Swapping side chains on a nanobody against a LexA DNA-binding domain

The target was a LexA DNA-binding domain protein from Paenibacillus.

Target sequence: MDNKTLTRRQYEVLEFIKAFISKYGYSPTVREISEHMGYSSASTAFSIVEALVKKGCVRKNRGPRTIHVV

Starting nanobody, numbered sequentially along the chain: QVQLVESGGGLVQTGGSLRLSCAASGRTSSINAMGWFRQAPGKEREFVSSIDFRFDVTFYANSVKGRFTISRDNAKNTVYLQMNSLKAEDTAVYYCAAKVRRSGFNRYEDDYDYWGQGTQVTVSS

Here is the predicted structure of the unmutated complex.
């Protein structure tokens, strides 16, 4: 994983995903990410998670709570 | 609208422990996160730790992970920073900060709206 390629938003979302999994033992939903970041809709959070998948920082499947840190 | 008062700083030997407290007063129901920053002489203020009040998740600077623990007392609007295994490089003025904005991050100075006056922590060998 190359941290040099993460935008500020991508870095912060990744750190939230890590902290959430550390606390609860399961991944946050896209809506929970959106709420933490203060986005008005889940679509912005979804786009950032997809960018993290493309960059190899996380993996995810369909459905809620399927995000894994690589 | 929010006032923050830090306490618990002092002089401690390397390897020792201190517990910092930050009591929030005023419009505390509007607080979304609280955190700790520190500033050593001649250096810029740096992030230490924070806690998000919505999800109760915690964040740490890499330099303090495993040694420092942030926690919160909901009933008192107080956050704590338990500092263990203290090192000389932990010597700094420690500042408490509170974020009332709903958006943004919680690892940067400009994410926070209110600041305490700071408490000195000195770690001697």
């Amino acid at each position: 994983m190359d941290n040099k390629t993460l935008t500020r938003r991508q870095y912060e979302v990744l750190e939230f995903i890590k902290a959430f999994i550390s606390k609860y033992g399961y991944s946050p939903t896209v809506r929970e990410i959106s709420e933490h970041m203060g986005y008005s809709s889940a679509s912005t959070a979804f786009s950032i998670v997809e960018a993290l998948v493309k960059k190899g920082c996380v993996r995810k499947n369909r459905g809620p709570r399927t995000i894994h840190v690589v | 609208q929010v006032q923050l008062v830090e306490s618990g700083g002092g002089l401690v030997q390397t390897g020792g422990s201190l517990r910092l407290s930050c009591a929030a007063s005023g419009r505390t129901s509007s607080i979304n996160a609280m955190g700790w920053f520190r500033q050593a002489p001649g250096k810029e203020r740096e992030f230490v730790s924070s806690i998000d009040f919505r999800f109760d998740v915690t964040f740490y600077a890499n330099s303090v992970k495993g040694r420092f623990t942030i926690s919160r007392d909901n009933a008192k609007n107080t956050v704590y920073l338990q500092m263990n295994s203290l090192k000389a490089e932990d010597t700094a003025v420690y500042y408490c900060a509170a974020k009332v904005r709903r958006s943004g991050f919680n690892r940067y100075e400009d994410d926070y709206d209110y600041w305490g006056q700071g408490t000195q922590v000195t770690v001697s060998s």

All structures and binding outcomes here are predictions from computed models, not measurements.

Round 1 changed the nanobody's Phe55 to Leu in CDR2 and Phe105 to Tyr in CDR3. The predicted effect was strongly negative against the starting design, which remained the reference, meaning the best design so far. Phe55 had nestled among the target's Phe16, Phe20, Glu32, Glu35 and His36, with a backbone hydrogen bond to Tyr24. Phe105 had rested against the target's Arg8, Arg9, Glu12 and Met37. The variant could not be docked reliably, and this round alone could not separate the swaps.

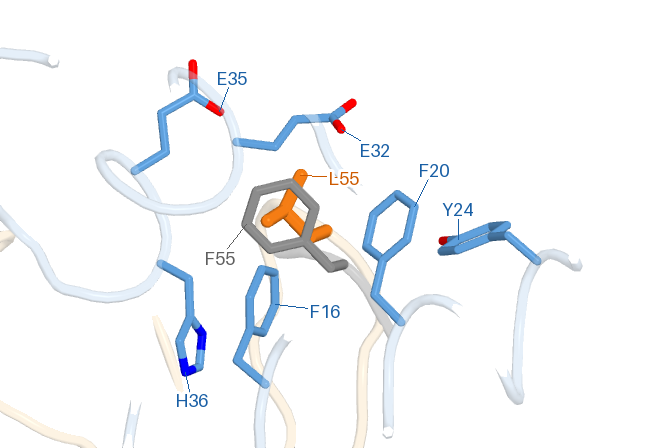
Phe55 to Leu near the target's Phe16, Phe20 and His36, with the old side chain gray, the new one orange and target residues blue. Here and below, any dashes link polar atoms that lie close in one sampled model; a bond that most other predictions lack is treated as absent in the text.

Round 2 paired Asp56 to Glu with Phe59 to Ile, both in CDR2, and was predicted to weaken binding. Position 56 only grazed the target with either acid. Phe59, however, had covered the target's Phe16, Ala19 and His36, whereas Ile59 lay against Glu15 instead, as did the nanobody's Phe105. Losing the ring's cover of that largely nonpolar patch was the likelier cause. Neither swap was kept.

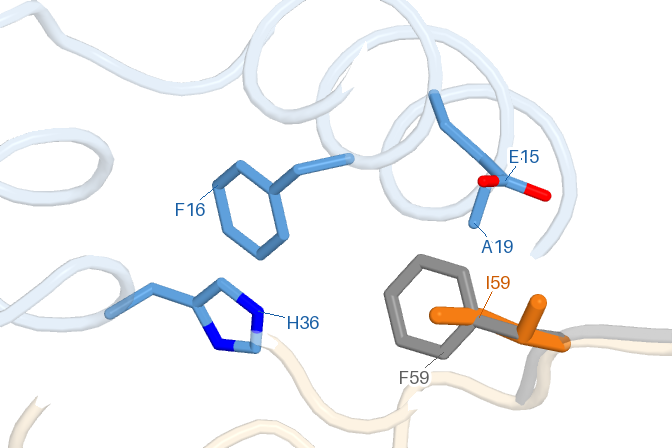
Phe59 to Ile, with the target's Glu15, Phe16, Ala19 and His36.

In round 3, Phe55 to Leu on its own was predicted to be highly deleterious. Again no dependable binding position emerged, so this swap was enough to cause a loss like that of round 1. Leucine is hydrophobic, but it lacks a broad, flat ring, which probably mattered among the target's aromatic Phe16, Phe20 and His36. Phe55 stayed.

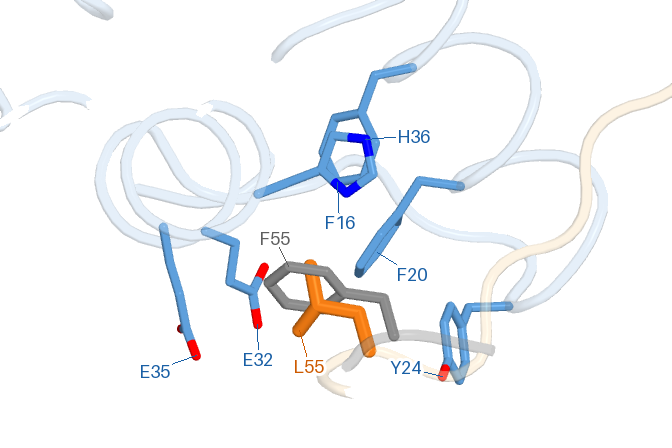
Phe55 to Leu, with the target's Phe16, Phe20, Tyr24 and His36.

Round 4 combined Phe59 to Met with Gly104 to Val in CDR3, and the predicted effect was strongly negative. The complex was too uncertain to read new contacts from. Flexible methionine may have been a poor substitute for the ring against the target's Phe16, Ala19 and His36. Gly104 had only brushed the target's His36 and Met37, but valine could have crowded that spot or restricted the loop. Both swaps were dropped.

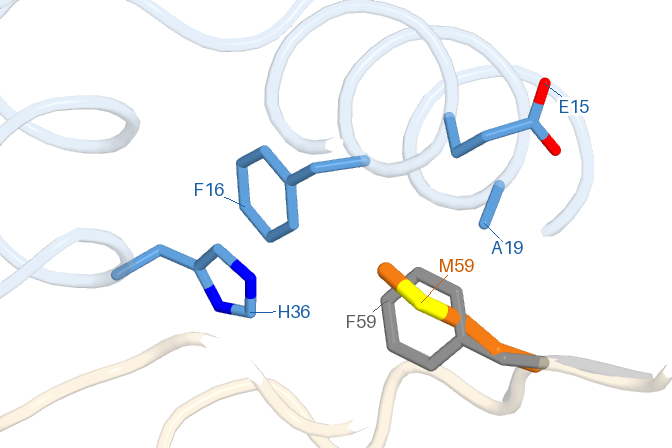
Phe59 to Met, with the target's Glu15, Phe16, Ala19 and His36.

Phe55 to Ile and Gly104 to Val, in round 5, were predicted to weaken binding greatly, and the reference stood. This model also gave no trustworthy placement. Removing the ring from the target's aromatic cluster could have been sufficient, as with leucine, so the cost of Val104 itself remained unknown.

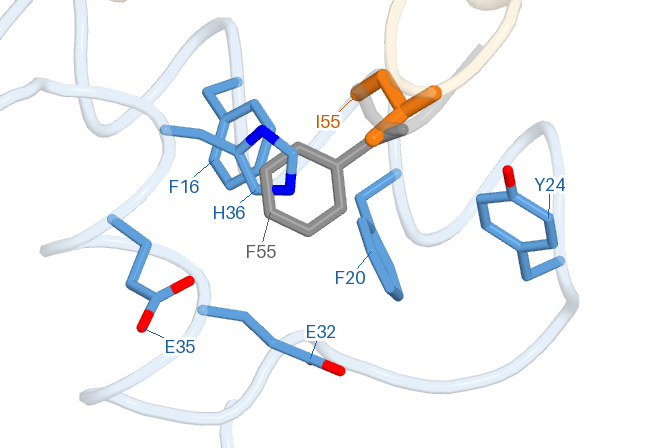
Phe55 to Ile, with the target's Phe16, Phe20, Tyr24 and His36.

Round 6 changed Tyr108 to Trp in CDR3, which was predicted to be beneficial. Tyrosine had leaned on the target's Arg8, and tryptophan kept that contact while also reaching Tyr11. Its larger ring system suits both an arginine and an aromatic neighbour, and the wider coverage plausibly explained the gain. This design became the reference.

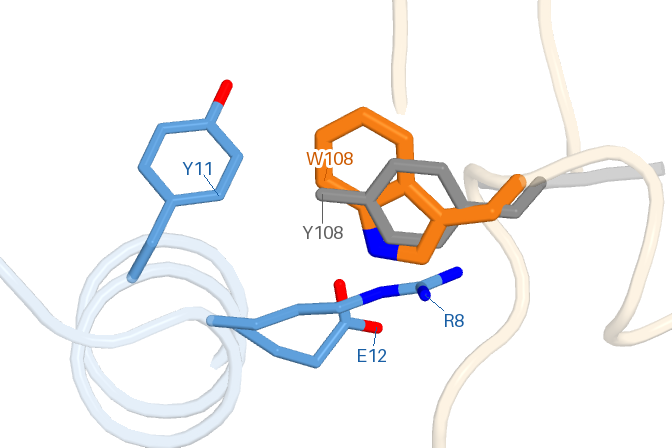
Tyr108 to Trp, with the target's Arg8, Tyr11 and Glu12.

In round 7, Phe105 to Ala with Asp111 to Glu, both in CDR3, was predicted to be neutral. Alanine gave up the ring's contacts with the target's Glu12 and Met37, and Glu111 lost the salt bridge that aspartate had made with the target's Arg8. A backbone hydrogen bond between the nanobody's Gly104 and the target's Met37 also disappeared. These losses did not explain the level result, but they suggested that the Phe105 ring was dispensable. The reference was unchanged.

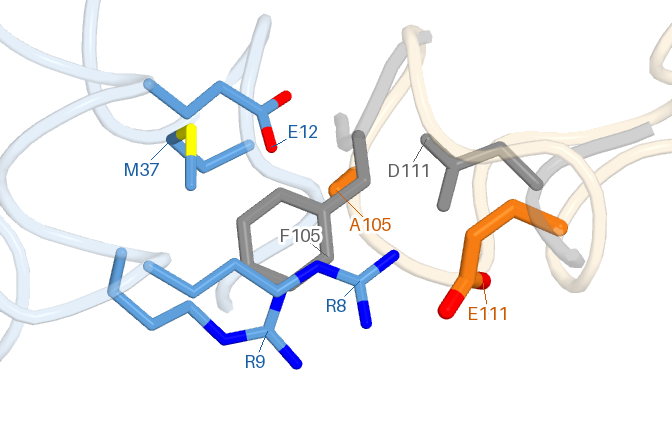
Phe105 to Ala and Asp111 to Glu, with the target's Arg8, Glu12 and Met37.

Round 8 brought Phe105 to Gly and Arg107 to Ile, and the predicted effect was positive. Gly105 only skimmed the target's Glu12 and Met37. Arg107, which had formed a salt bridge with the target's Glu15 at the start, by now just grazed Tyr11, whereas Ile107 settled against Tyr11, Glu12 and Glu15. The nanobody's Trp108 gained contact with the target's Glu12, and its Val57 with Tyr24, though its Arg54 lost a salt bridge to Glu35. Removing bulk may have let the loop sit closer to the helix, with isoleucine covering the tyrosine ring and the glutamates' carbon stems. Neither swap could be credited alone, and both entered the reference.

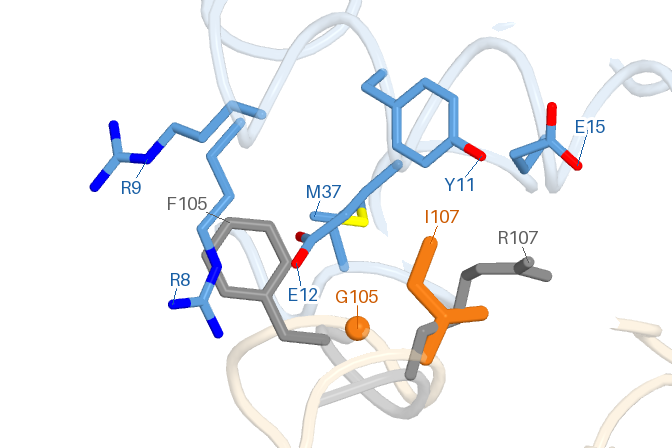
Phe105 to Gly and Arg107 to Ile, with the target's Tyr11, Glu12, Glu15 and Met37.

Arg54 to Leu in CDR2, in round 9, had a neutral predicted effect and was not adopted. Arginine had lain against the target's Glu35 and hydrogen bonded to its backbone. Leucine kept the contact without the bond, which suggested that the polar tip added little.

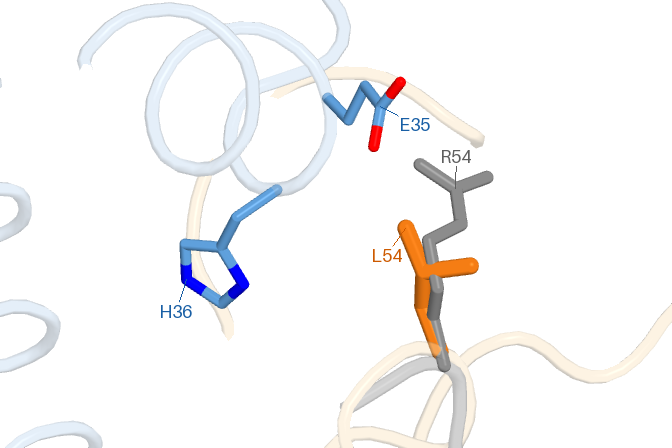
Arg54 to Leu, with the target's Glu35 and His36.

Round 10 changed Asp56 to Tyr and was predicted to leave binding about the same. Asp56 had made a backbone hydrogen bond with the target's Lys23, which tyrosine merely brushed. The nanobody's Asp52 and Arg54 lost hydrogen bonds to the target's His36 and Glu35, and its Val57 slipped off Tyr24. The contacts did not show why this cost so little. The reference kept Asp56.

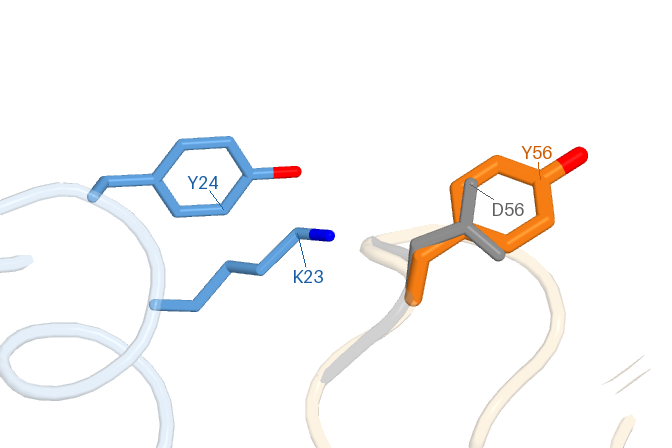
Asp56 to Tyr, with the target's Lys23 and Tyr24.

In round 11, Val57 to Pro in CDR2 was predicted to be deleterious. Valine had fitted against the target's Phe16, Ala19, Phe20, Lys23 and Tyr24, while proline retained only Phe16 and Ala19. The nanobody's Phe55 also lost contact with the target's His36. Proline constrains the backbone and has no amide hydrogen, so it may have distorted the loop as well as covering less surface. Val57 was retained.

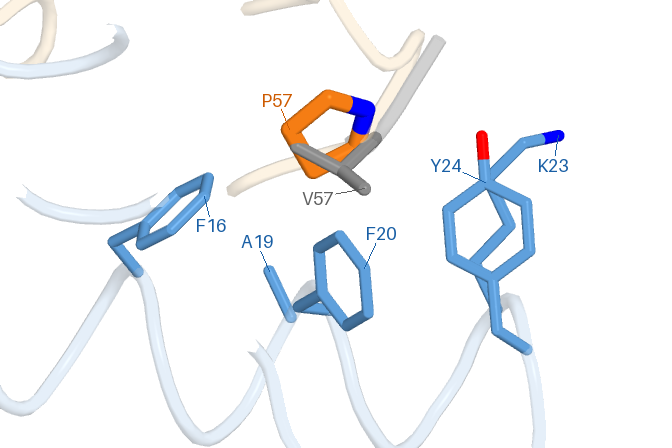
Val57 to Pro, with the target's Phe16, Ala19, Phe20, Lys23 and Tyr24.

Round 12 joined Ser103 to Arg with Asn106 to Gly in CDR3, a pair predicted to strengthen binding. Serine had scarcely reached the target's Met37 and Gly38, but arginine extended to lie against Tyr39, despite approaching the like-charged Arg9. Gly106 dropped asparagine's faint contact with the target's His36. The neighbouring Gly105 gained a backbone hydrogen bond to His36, while Val57 left the target's Tyr24. The longer reach, a more pliable loop, or both could have helped. The pair was carried into the reference.

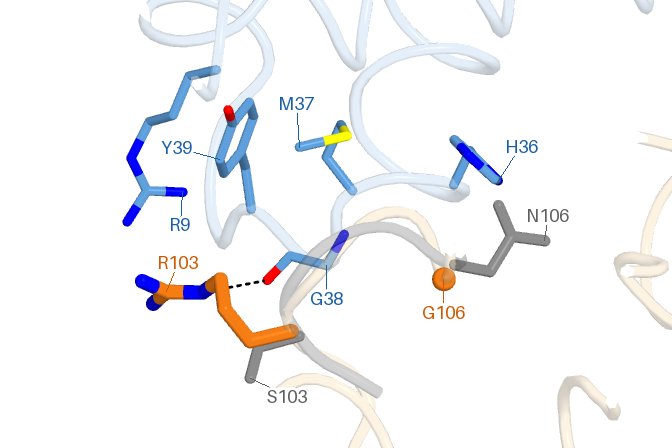
Ser103 to Arg and Asn106 to Gly, with the target's Arg9, His36 and Tyr39.

For Trp108 to Asp, in round 13, the predicted effect was neutral. Tryptophan had spanned the target's Arg8, Tyr11 and Glu12 and hydrogen bonded to Glu12. Aspartate made only a backbone hydrogen bond with Glu12, but the nanobody's Gly105 and Ile107 formed such bonds too, and its Lys65 gained a salt bridge with the target's Glu15. These may have offset the missing ring, along with the lost contacts of Val57 with the target's Phe20 and Asp111 with its Arg8. Trp108 stayed, though it appeared replaceable in this setting.

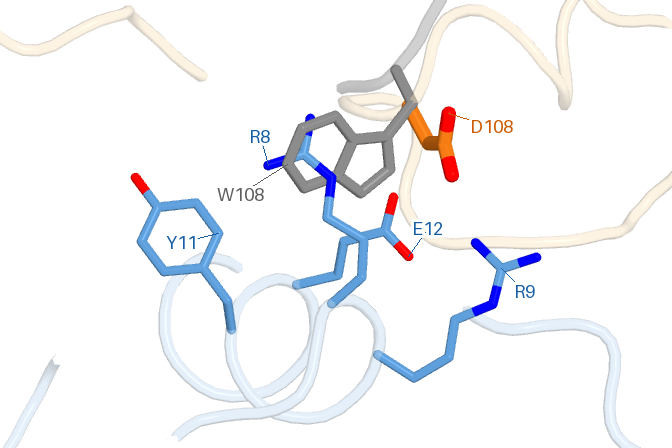
Trp108 to Asp, with the target's Arg8, Tyr11 and Glu12.

Round 14 changed Phe59 to His and Gly105 to His, and was predicted to weaken binding sharply. His59 held on to the target's Glu15 and Ala19 but lost Phe16 and His36. His105 met both of those, along with Glu12 and Met37, and added a hydrogen bond to His36. Meanwhile the nanobody's Asp52, Phe55 and Val57 lost contacts with the target's His36, Glu35 and Lys23, respectively. The new CDR3 contacts apparently could not make up for a loosened CDR2, whichever swap caused it. Both were discarded.

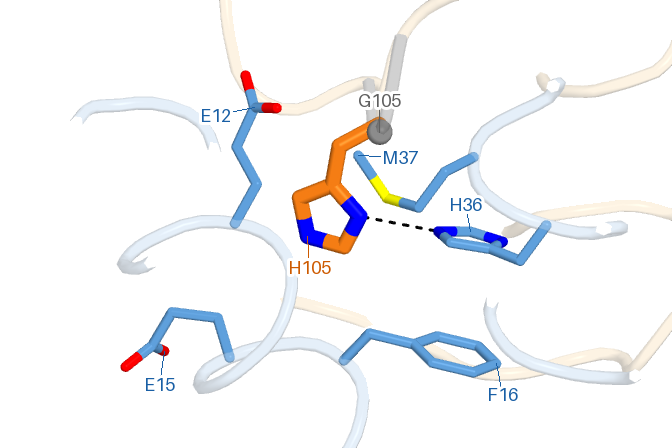
Gly105 to His, with the target's Glu12, Phe16, His36 and Met37.

Round 15 tried Asp56 to Tyr on the newer reference, and the swap was again predicted to be neutral. Aspartate had only skirted the target's Lys23 and Tyr24, while tyrosine now rested on Lys23. Added contact at this edge seemed to be worth little, and Asp56 remained.

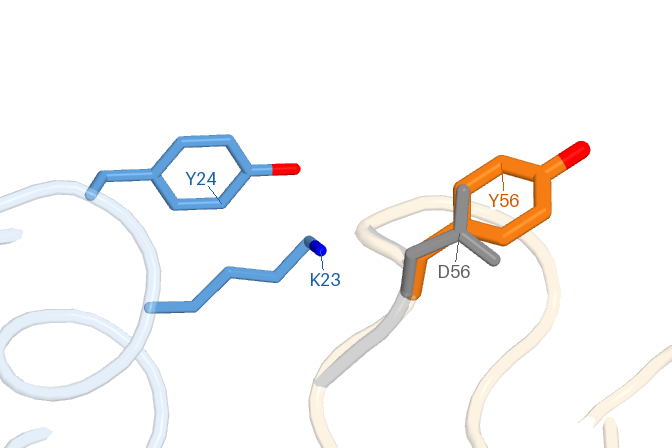
Asp56 to Tyr, with the target's Lys23 and Tyr24.

In round 16, Phe55 to Pro with Ile107 to Val was predicted to be severely deleterious. Proline abandoned the ring's contacts and only brushed the target's Tyr24, and the nanobody's Val57 came away from the target's Phe16, Phe20 and Lys23. Val107 kept the target's Tyr11 and Glu12 but lost Glu15. New backbone hydrogen bonds, from Asp56 to the target's Lys23 and from positions 105 to 107 to its Glu12, did not compensate. Given round 3, losing Phe55 was the probable main cause, and the reference held.

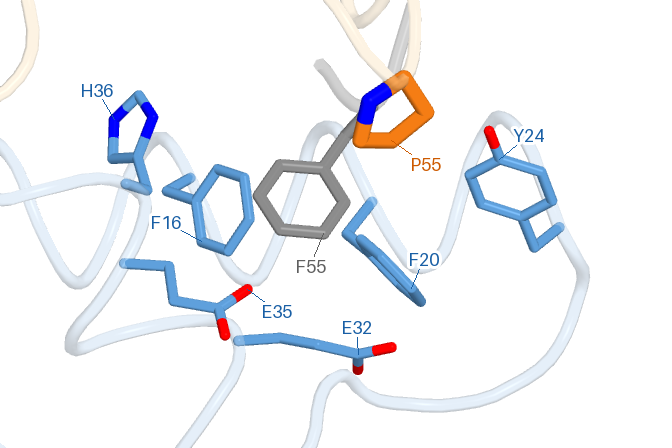
Phe55 to Pro, with the target's Phe16, Phe20, Tyr24 and His36.

Round 17 changed Arg103 to Lys, with a neutral predicted effect. Lysine left the target's Tyr39 and only grazed Met37 and Gly38, but it also avoided the like charge of Arg9. Either these changes cancelled or neither mattered much. Arg103 was kept.

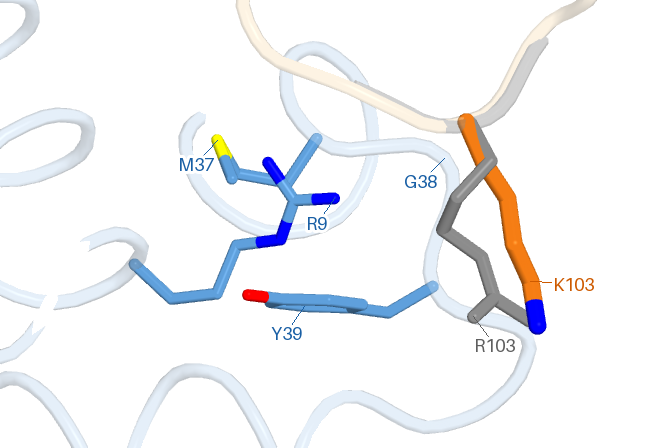
Arg103 to Lys, with the target's Arg9, Met37, Gly38 and Tyr39.

The best design overall came from round 12 and carried Ser103 to Arg, Phe105 to Gly, Asn106 to Gly, Arg107 to Ile and Tyr108 to Trp. It had a confidently modelled interface and was predicted to bind far more strongly than the start.

Final sequence: QVQLVESGGGLVQTGGSLRLSCAASGRTSSINAMGWFRQAPGKEREFVSSIDFRFDVTFYANSVKGRFTISRDNAKNTVYLQMNSLKAEDTAVYYCAAKVRRRGGGIWEDDYDYWGQGTQVTVSS

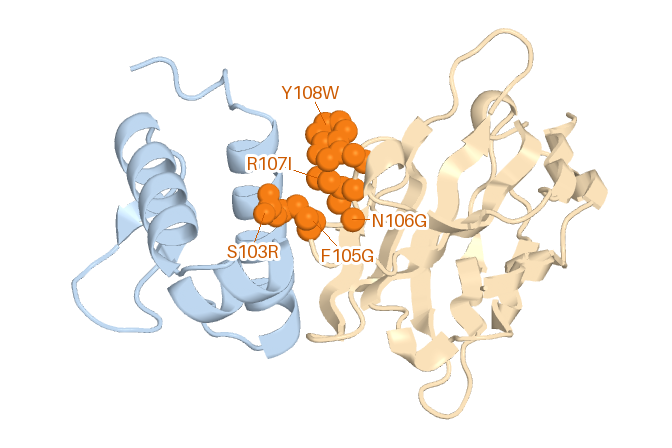
The whole final complex, with the target pale blue, the nanobody pale orange and the side chains that differ from the start as orange spheres.

Against this target, the predictions favored a hydrophobic CDR2 over the patch formed by Phe16, Ala19, Phe20 and His36. That meant phenylalanine at nanobody position 55, valine at 57 and probably phenylalanine at 59, although 59 was never changed alone. Leucine at 55 and proline at 57 were the clearest swaps to avoid, and every other design lacking Phe55 or Phe59 also lost ground. Positions 54 and 56 tolerated the swaps tried singly, without gain.

In CDR3, the predictions favored glycines at 105 and 106, with isoleucine at 107 and tryptophan at 108 against the target's helix from Arg8 to Glu15, though aspartate did about as well at 108. Position 103 accepted arginine or lysine, and glycine was the cautious choice at 104, since valine appeared only in much poorer designs. In the best model, Asp52 hydrogen bonded to the target's His36, and Asp110 and Asp111 paired with its Arg8, but their individual worth was not tested. Above all, the predictions favored reshaping CDR3 while leaving the hydrophobic core of CDR2 intact.